The target is the bacterial flagellar protein FliS: MNIAFARNEYTNTKTNSLSSKAENFEAISFALDQLLNSMQGLRETSDIEQKDSCFEKSLTSIYFLQKCLDFEAGGELAKNLFRVYEFSRQAVLDFVLREKGSENMDKSIEYVTLIKEGWTEIESSL

The starting antibody Fv, numbered sequentially along each chain, is: VH: DVQLQESGPGLVKPSQSLSLTCSVTGYSITRYYDSSWIRQFPGNKLEWMGYIRYNGTTYFNPSLKSRFSITRDTSKNQFFLKLNSVTTEDTATYYCTRSIHKDHFFDFWGQGTSVTVSS VL: DIQLTQTTSSLSASLGDRVTISCRASQDVGYFLNWYQQKPDGTVKLLIYYVDMLQSGVPSRFTASGSGRDYSLAISNLEQEDIATYFCQQGGSYPWTFGGGTKLEIK

The predicted pose of the binder on its target:
Amino acid sequence: MNIAFARNEYTNTKTNSLSSKAENFEAISFALDQLLNSMQGLRETSDIEQKDSCFEKSLTSIYFLQKCLDFEAGGELAKNLFRVYEFSRQAVLDFVLREKGSENMDKSIEYVTLIKEGWTEIESSL
Amino acid sequence: DVQLQESGPGLVKPSQSLSLTCSVTGYSITRYYDSSWIRQFPGNKLEWMGYIRYNGTTYFNPSLKSRFSITRDTSKNQFFLKLNSVTTEDTATYYCTRSIHKDHFFDFWGQGTSVTVSS
Amino acid sequence: DIQLTQTTSSLSASLGDRVTISCRASQDVGYFLNWYQQKPDGTVKLLIYYVDMLQSGVPSRFTASGSGRDYSLAISNLEQEDIATYFCQQGGSYPWTFGGGTKLEIK
Repeated sequence: MNIAFARNEYTNTKTNSLSSKAENFEAISFALDQLLNSMQGLRETSDIEQKDSCFEKSLTSIYFLQKCLDFEAGGELAKNLFRVYEFSRQAVLDFVLREKGSENMDKSIEYVTLIKEGWTEIESSL
Repeated sequence: DVQLQESGPGLVKPSQSLSLTCSVTGYSITRYYDSSWIRQFPGNKLEWMGYIRYNGTTYFNPSLKSRFSITRDTSKNQFFLKLNSVTTEDTATYYCTRSIHKDHFFDFWGQGTSVTVSS
Repeated sequence: DIQLTQTTSSLSASLGDRVTISCRASQDVGYFLNWYQQKPDGTVKLLIYYVDMLQSGVPSRFTASGSGRDYSLAISNLEQEDIATYFCQQGGSYPWTFGGGTKLEIK
């Protein structure tokens, strides 16, 4: 995972009607944080309502991140990010629905953390 | 084992209401899974009618306007279709389906039940 | 509503052949494009989700590809059990919609 990969996927939006790059970074950063926090919450909670909330938030964040990808501008990099987020979705499903333990979710947290670090580094270099 | 089974009348008169039941075994309709109705018209055209989510929230295809609703009986693990003021254009095979919550595809389908709207 | 067009409504092939079924969307659906098999008895099952992800239990001779508005399903080494109608479906925009279907017959 690298910063150029994440930057290309999210900074290649074609619309100049967006209010600022900071707002785009904030929405994507929020979704990345919510995904990380909700996956960590799934591992740590025994409370059914919190587990269902973390399940909902993780899937909502994954969908938002996948929906925001620009496959025309990003090409193969956009496909790779979609696959990383799909791996996250499968890891969440394996943990919650199939009781398969957290190995894949731990890998997902690692990959999404790297994407977030790359995303944050782009923002700080502006 | 996951199974969805549609049941209800095969013949309904115009202007009446169509009611169908989907009986679910192998999983709970109140956790992690969303439930949909899909119909197939003569000539094979498929139409997604809408869903009820695991938490009870709904979305209905605008093409059905206010005629269509989905409800459920969570104690029986069943969900229901109601379609009001039917016409011959509502003649179709009706399927109930499952999605994992937030999935944008249907991983299990019932067998389908044929409904004819005729005088 | 997004229209999905499967221009070939019916095709015929021999056992062991490879066939390709096309699906074109009226607008970009992202990666939210799925494929279903409907057997002659009316039973439906998911084959491929999100363009090219093979559903569990589906033979690897089913493959798919595409992006944007153009998608295809390929079936290699056709078997008698592949006699069915194949539908694409988009989940990128509400309401979710289906293609018109492509009926596959084996001679």

Every structure and binding outcome described here is a computational prediction, not a measurement.

The first variant, heavy-chain Y33I in CDR-H1, is predicted to diminish binding. Tyr33 rests against the target's Leu97, whereas isoleucine finds no lasting contact, and the neighboring heavy-chain Tyr32 loses touch with target Val96. Isoleucine is hydrophobic enough for a leucine partner, so the likely problem is reach. The starting design remains the incumbent, the best design so far and the one on which the next swap is made.

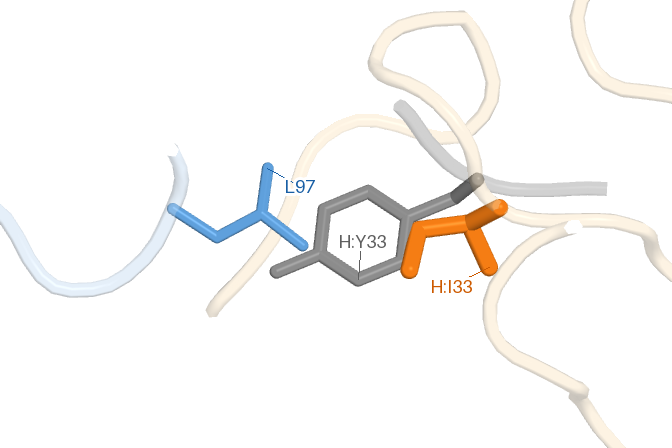
Heavy-chain Y33I beside target Leu97, with the old side chain in gray, the new one in orange and target residues in blue. In every panel, a dashed line is a polar contact in that particular model; some don't hold up in repeat predictions, and the text doesn't count them.

With heavy-chain Y32G, one position earlier, predicted binding is sharply reduced. Tyr32 hydrogen-bonds to the target's Asp52 while lying against Phe55, Val96 and Leu97. With glycine, the complex cannot be modelled reliably, so there are no new contacts to compare. Removing a side chain that serves both a polar partner and a hydrophobic patch plausibly takes away an anchor. Tyr32 stays.

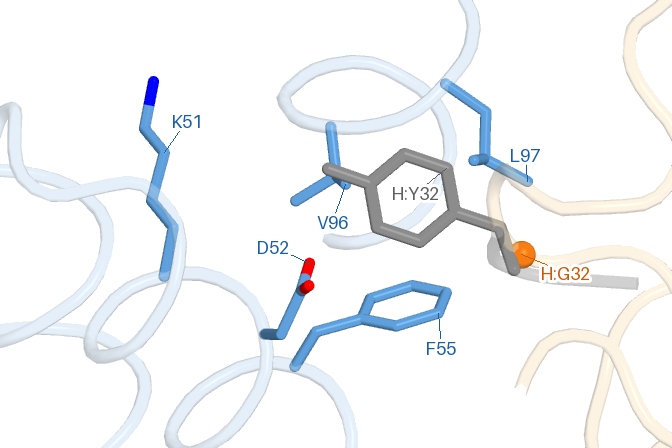
Heavy-chain Y32G with target Asp52, Phe55, Val96 and Leu97.

Light-chain G30S, in CDR-L1, leaves predicted binding essentially unchanged. Gly30 only grazes the target's Phe71, and serine brushes Lys67, Phe71 and Phe82 without engaging any of them firmly. There seems to be room for a small side chain here but little for it to do, and the swap is not carried forward.

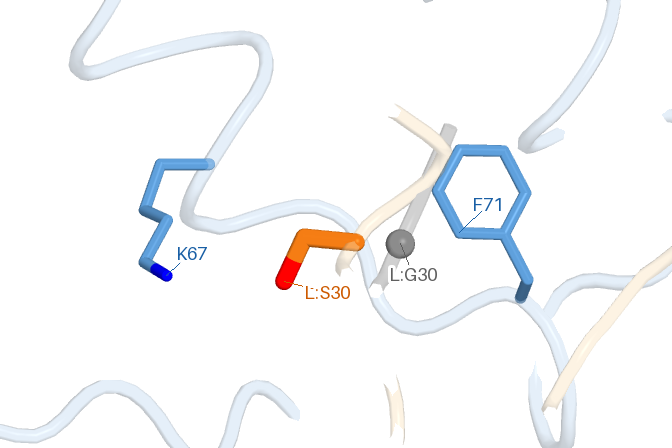
Light-chain G30S near target Lys67 and Phe71.

In CDR-H3, heavy-chain H101K is predicted to diminish binding. His101 sits against the target's Glu56 and hydrogen-bonds to it. Lysine forms a salt bridge with that glutamate and also touches Phe55 and Leu59, while light-chain Phe32 loses contact with target Tyr63. The local contacts look attractive and do not explain the result well. Possibly a ring suits this site better than a flexible charged chain, which is costly to immobilize and strip of water. The incumbent stands.

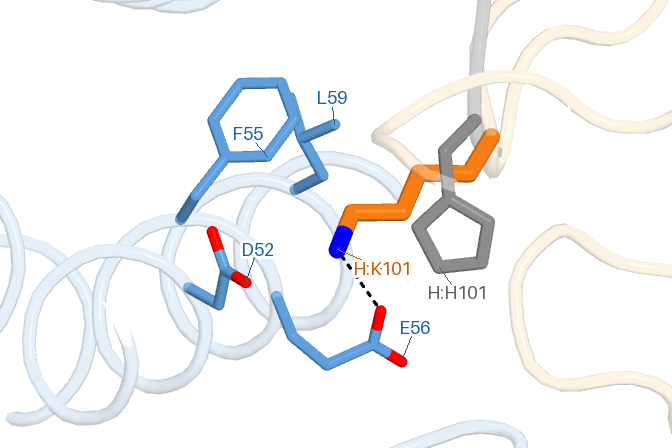
Heavy-chain H101K with target Phe55, Glu56 and Leu59.

Next door, heavy-chain K102Q is predicted to boost binding. Lys102 lies along the target's Leu59 and Thr60. Glutamine preserves that fit and adds a hydrogen bond to Thr60, and light-chain Tyr49 picks up one to target Glu86. The lysine had no salt bridge to give up, so a neutral amide that can pair with the threonine hydroxyl is probably the better match. This variant becomes the incumbent.

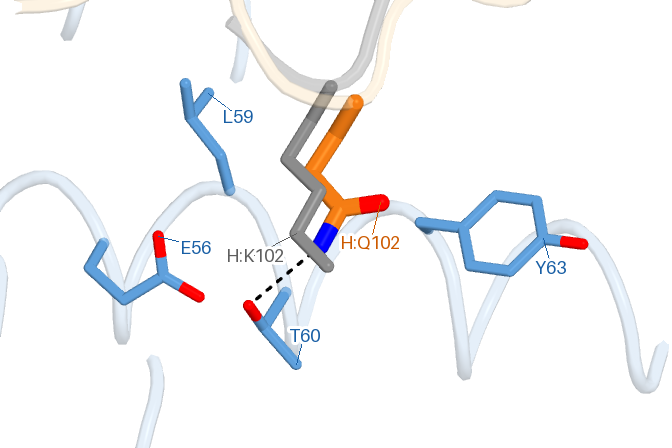
Heavy-chain K102Q with target Leu59 and Thr60.

Predicted binding is reduced by heavy-chain Y32V. Valine still reaches the target's Phe55, but the hydrogen bond to Asp52 and the contacts with Val96 and Leu97 disappear. Heavy-chain Ile100 also comes away from Leu97. Taken with the glycine variant, this suggests that a small hydrophobic group does only part of the job of a long, hydroxyl-tipped ring. The swap is discarded.

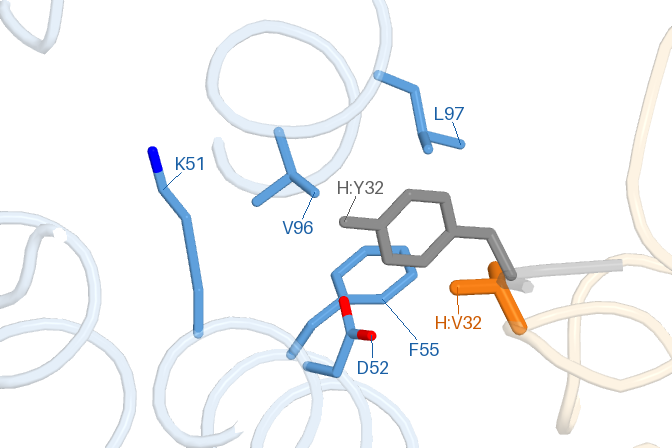
Heavy-chain Y32V with target Asp52, Phe55, Val96 and Leu97.

Heavy-chain Y33V is also predicted to diminish binding. Like isoleucine, valine fails to hold the contact that Tyr33 makes with the target's Leu97. Other contacts shift too: heavy-chain Gln102 gains a hydrogen bond to target Glu56 but sits less snugly against Thr60, and light-chain Tyr49 loses its hydrogen bonds to Glu86 and Gln90. Both branched replacements appear too short to stand in for the ring, so Tyr33 is retained.

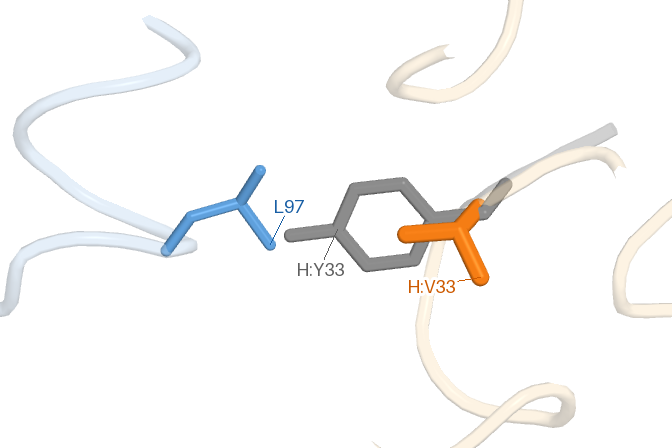
Heavy-chain Y33V beside target Leu97.

The next variant combines heavy-chain H104Y with light-chain Y31L and Y49D, and predicted binding is greatly reduced. In the incumbent, heavy-chain His104 meets the target's Tyr63, light-chain Tyr31 covers Phe71, Lys79 and Phe82, and light-chain Tyr49, a framework residue, hydrogen-bonds to Glu86 and Gln90. The variant yields no trustworthy arrangement of the complex. Extra bulk at 104, a lost ring at 31 and a new negative charge at 49 could each contribute, but this result cannot separate them. None is kept.

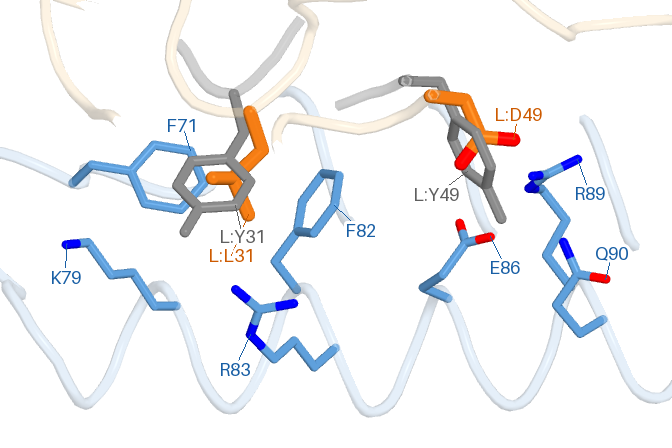
Light-chain Y31L and Y49D with target Phe71, Lys79, Phe82, Glu86 and Gln90.

Heavy-chain D103Q, in CDR-H3, makes no appreciable difference to predicted binding. Asp103 forms a salt bridge with the target's Arg89, and glutamine simply leans against that arginine. Elsewhere, light-chain Tyr50 gains contact with target Glu86, while a few interactions fade, including the hydrogen bond from heavy-chain Tyr32 to Asp52. The charge pair at 103 seems dispensable, but replacing it brings no advantage, so the incumbent keeps Asp103.

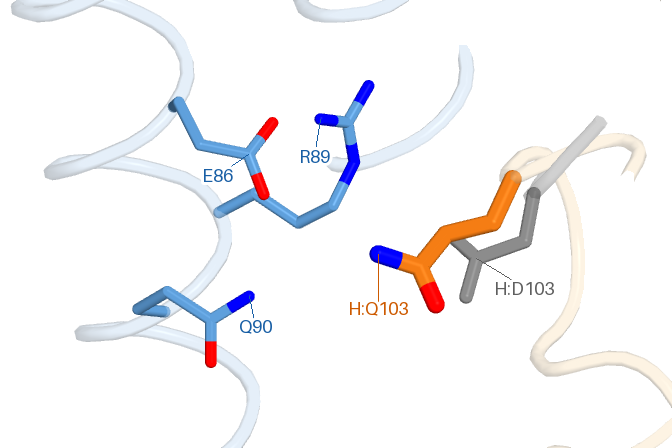
Heavy-chain D103Q with target Glu86, Arg89 and Gln90.

On its own, light-chain Y49D is predicted to diminish binding. The tyrosine's hydrogen bonds to the target's Glu86 and Gln90 give way to a salt bridge with Arg89, but the aspartate also sits close to the negative Glu86. Repulsion and the lost hydrogen bonds probably outweigh the new pairing, and the swap is dropped. The loss is smaller than in the earlier combination containing Y49D, suggesting that at least one of the other swaps added to the damage there.

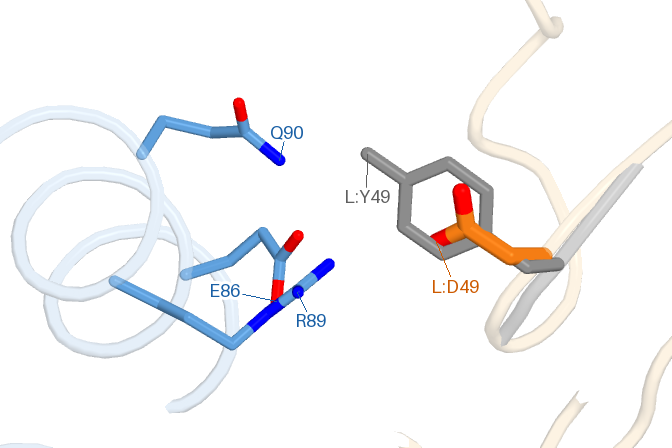
Light-chain Y49D with target Glu86, Arg89 and Gln90.

When heavy-chain Y54R and H101F are paired with light-chain Y49N, predicted binding stays about level. In CDR-H2, Arg54 replaces the tyrosine's hydrogen bond to target Glu56 with salt bridges to Asp52 and Glu56. Phe101 gives up the histidine's hydrogen bond and settles against Glu56 and Leu59. Asn49 loses the tyrosine's hydrogen bonds and only skims Glu86 and Arg89. Gains and losses may cancel, or each swap may matter little. The incumbent is unchanged.

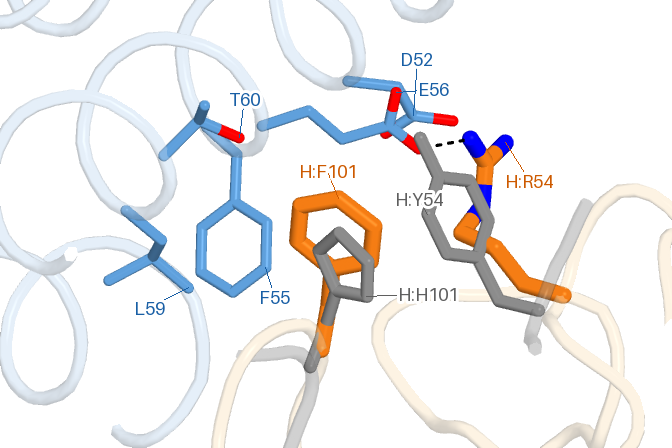
Heavy-chain H101F and Y54R with target Asp52, Glu56 and Leu59.

Heavy-chain R31F, in CDR-H1, lowers predicted binding. Arg31 lies against the target's Ile48 and forms a salt bridge with Asp52. Phenylalanine abandons both and contacts Leu97 instead, and light-chain Tyr49 again loses its hydrogen bonds. Leu97 already has heavy-chain Tyr32, Tyr33 and Ile100 around it, so another hydrophobic neighbor is probably poor compensation for the charge pair. Arg31 remains.

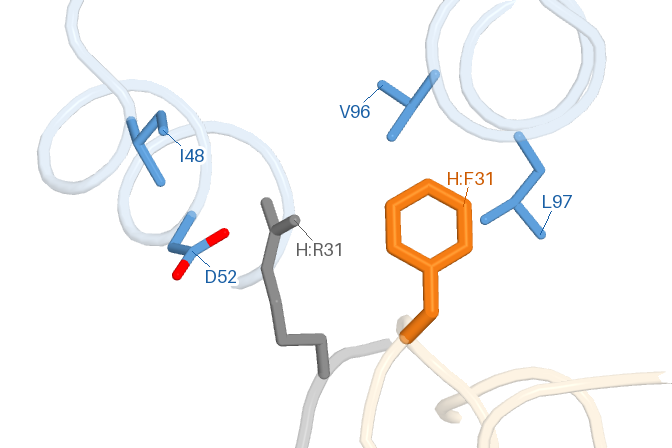
Heavy-chain R31F with target Ile48, Asp52 and Leu97.

With light-chain M53Y, in CDR-L2, predicted binding is improved. Met53 makes only glancing contact with the target's Glu86 in the incumbent. Tyrosine lies against that glutamate and hydrogen-bonds to Arg83, although light-chain Tyr49 gives up its own bond to Glu86. A broad ring with a polar tip seems to suit this charged stretch of helix better than methionine does. The variant takes over as the incumbent, carrying both heavy-chain K102Q and light-chain M53Y.

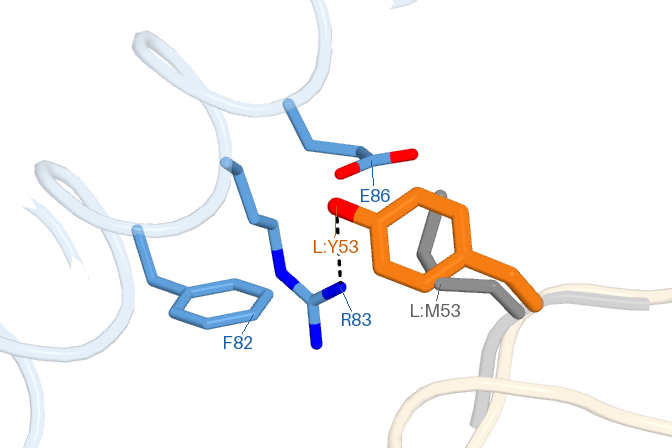
Light-chain M53Y with target Arg83 and Glu86.

Making heavy-chain H104M together with light-chain Y49R and D52K is predicted to diminish binding. Met104 maintains the histidine's contact with the target's Tyr63. Arg49 trades a hydrogen bond to Gln90 for a salt bridge with Glu86, but comes close to the positive Arg89, mirroring the aspartate's difficulty. Light-chain Lys52 puts a positive charge beside target Arg83, where aspartate had formed a salt bridge, and light-chain Tyr53 loses its bond to that arginine. Repulsion is a reasonable explanation, though no single swap can be blamed. All are discarded.

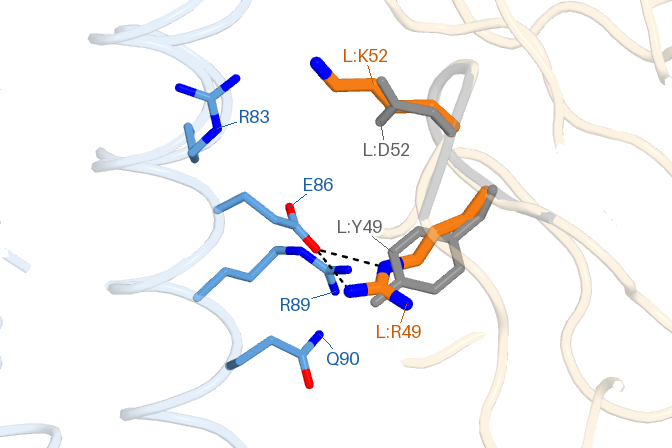
Light-chain Y49R and D52K with target Arg83, Glu86, Arg89 and Gln90.

A variant with heavy-chain Y54S and H101F plus light-chain Y31F is predicted to boost binding. Ser54 loses the tyrosine's hydrogen bond to the target's Glu56 and hardly reaches it. Phe101 likewise gives up a hydrogen bond to Glu56 but stays against it and Leu59. Light-chain Phe31 still covers Phe71, Lys79 and Phe82, and now rests against Arg83 instead of hydrogen-bonding to it. Meanwhile, heavy-chain Gln102 loses its bond to Thr60 but gains contact with target Tyr63, to which heavy-chain His104 now hydrogen-bonds. Nonpolar rings and a better seating around Tyr63 may more than repay the lost bonds, but the credit belongs to the set, which becomes the incumbent.

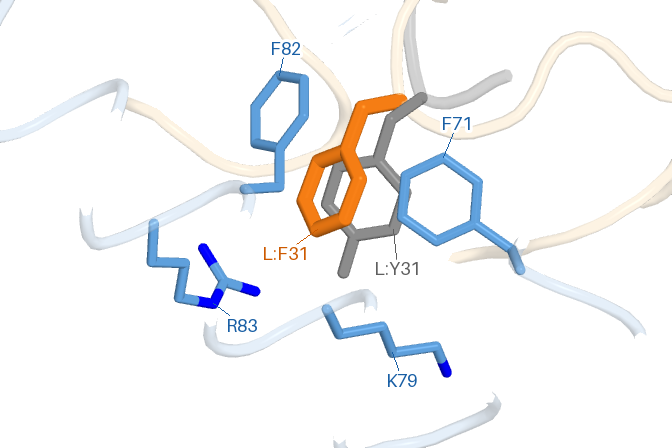
Light-chain Y31F with target Phe71, Lys79, Phe82 and Arg83.

That variant is the best design overall, with a confidently modelled interface and predicted binding greatly improved over the start. It carries heavy-chain Y54S, H101F and K102Q and light-chain Y31F and M53Y.

Its sequence is: VH: DVQLQESGPGLVKPSQSLSLTCSVTGYSITRYYDSSWIRQFPGNKLEWMGYIRSNGTTYFNPSLKSRFSITRDTSKNQFFLKLNSVTTEDTATYYCTRSIFQDHFFDFWGQGTSVTVSS VL: DIQLTQTTSSLSASLGDRVTISCRASQDVGFFLNWYQQKPDGTVKLLIYYVDYLQSGVPSRFTASGSGRDYSLAISNLEQEDIATYFCQQGGSYPWTFGGGTKLEIK

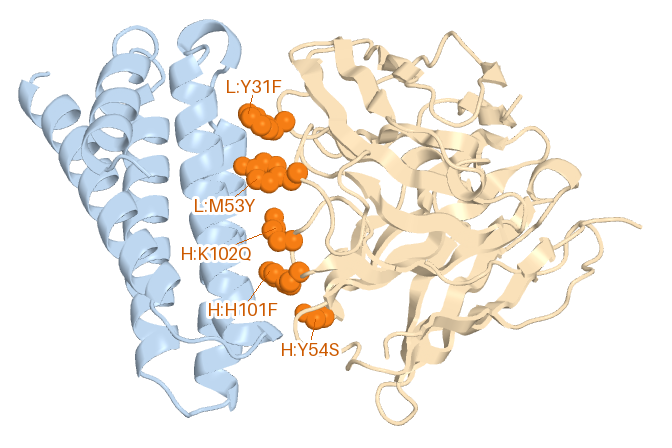
The whole final complex, with FliS in pale blue, the antibody in pale orange and side chains that differ from the start as orange spheres.

Against FliS, the predictions favor large aromatic side chains on the hydrophobic patches, with polar groups matched to the charges around them. On the heavy chain, that means tyrosines at 32 and 33, alongside Ile100, to cover the target's Phe55, Leu93, Val96 and Leu97, and Arg31 to pair with Asp52. Position 102 does better with neutral glutamine than with lysine along target Leu59 and Thr60. A ring at 101 suits Glu56 and Leu59, and His104 engages Tyr63. Heavy-chain 54 and 103 look more forgiving.

On the light chain, the favored design has phenylalanines at 31 and 32 over the target's Tyr63, Phe71 and Phe82, with Asp52 and Tyr53 meeting Arg83. Position 49 is best left neutral, as tyrosine, because target Glu86 and Arg89 are close enough that either charge finds a repulsive neighbor. The predictions argue against shrinking the CDR-H1 tyrosines, trading heavy-chain Arg31 for a hydrophobic ring, or placing a positive charge beside target Arg83. They also warn against choosing a swap just for a new salt bridge, since no variant that introduces one improves predicted binding.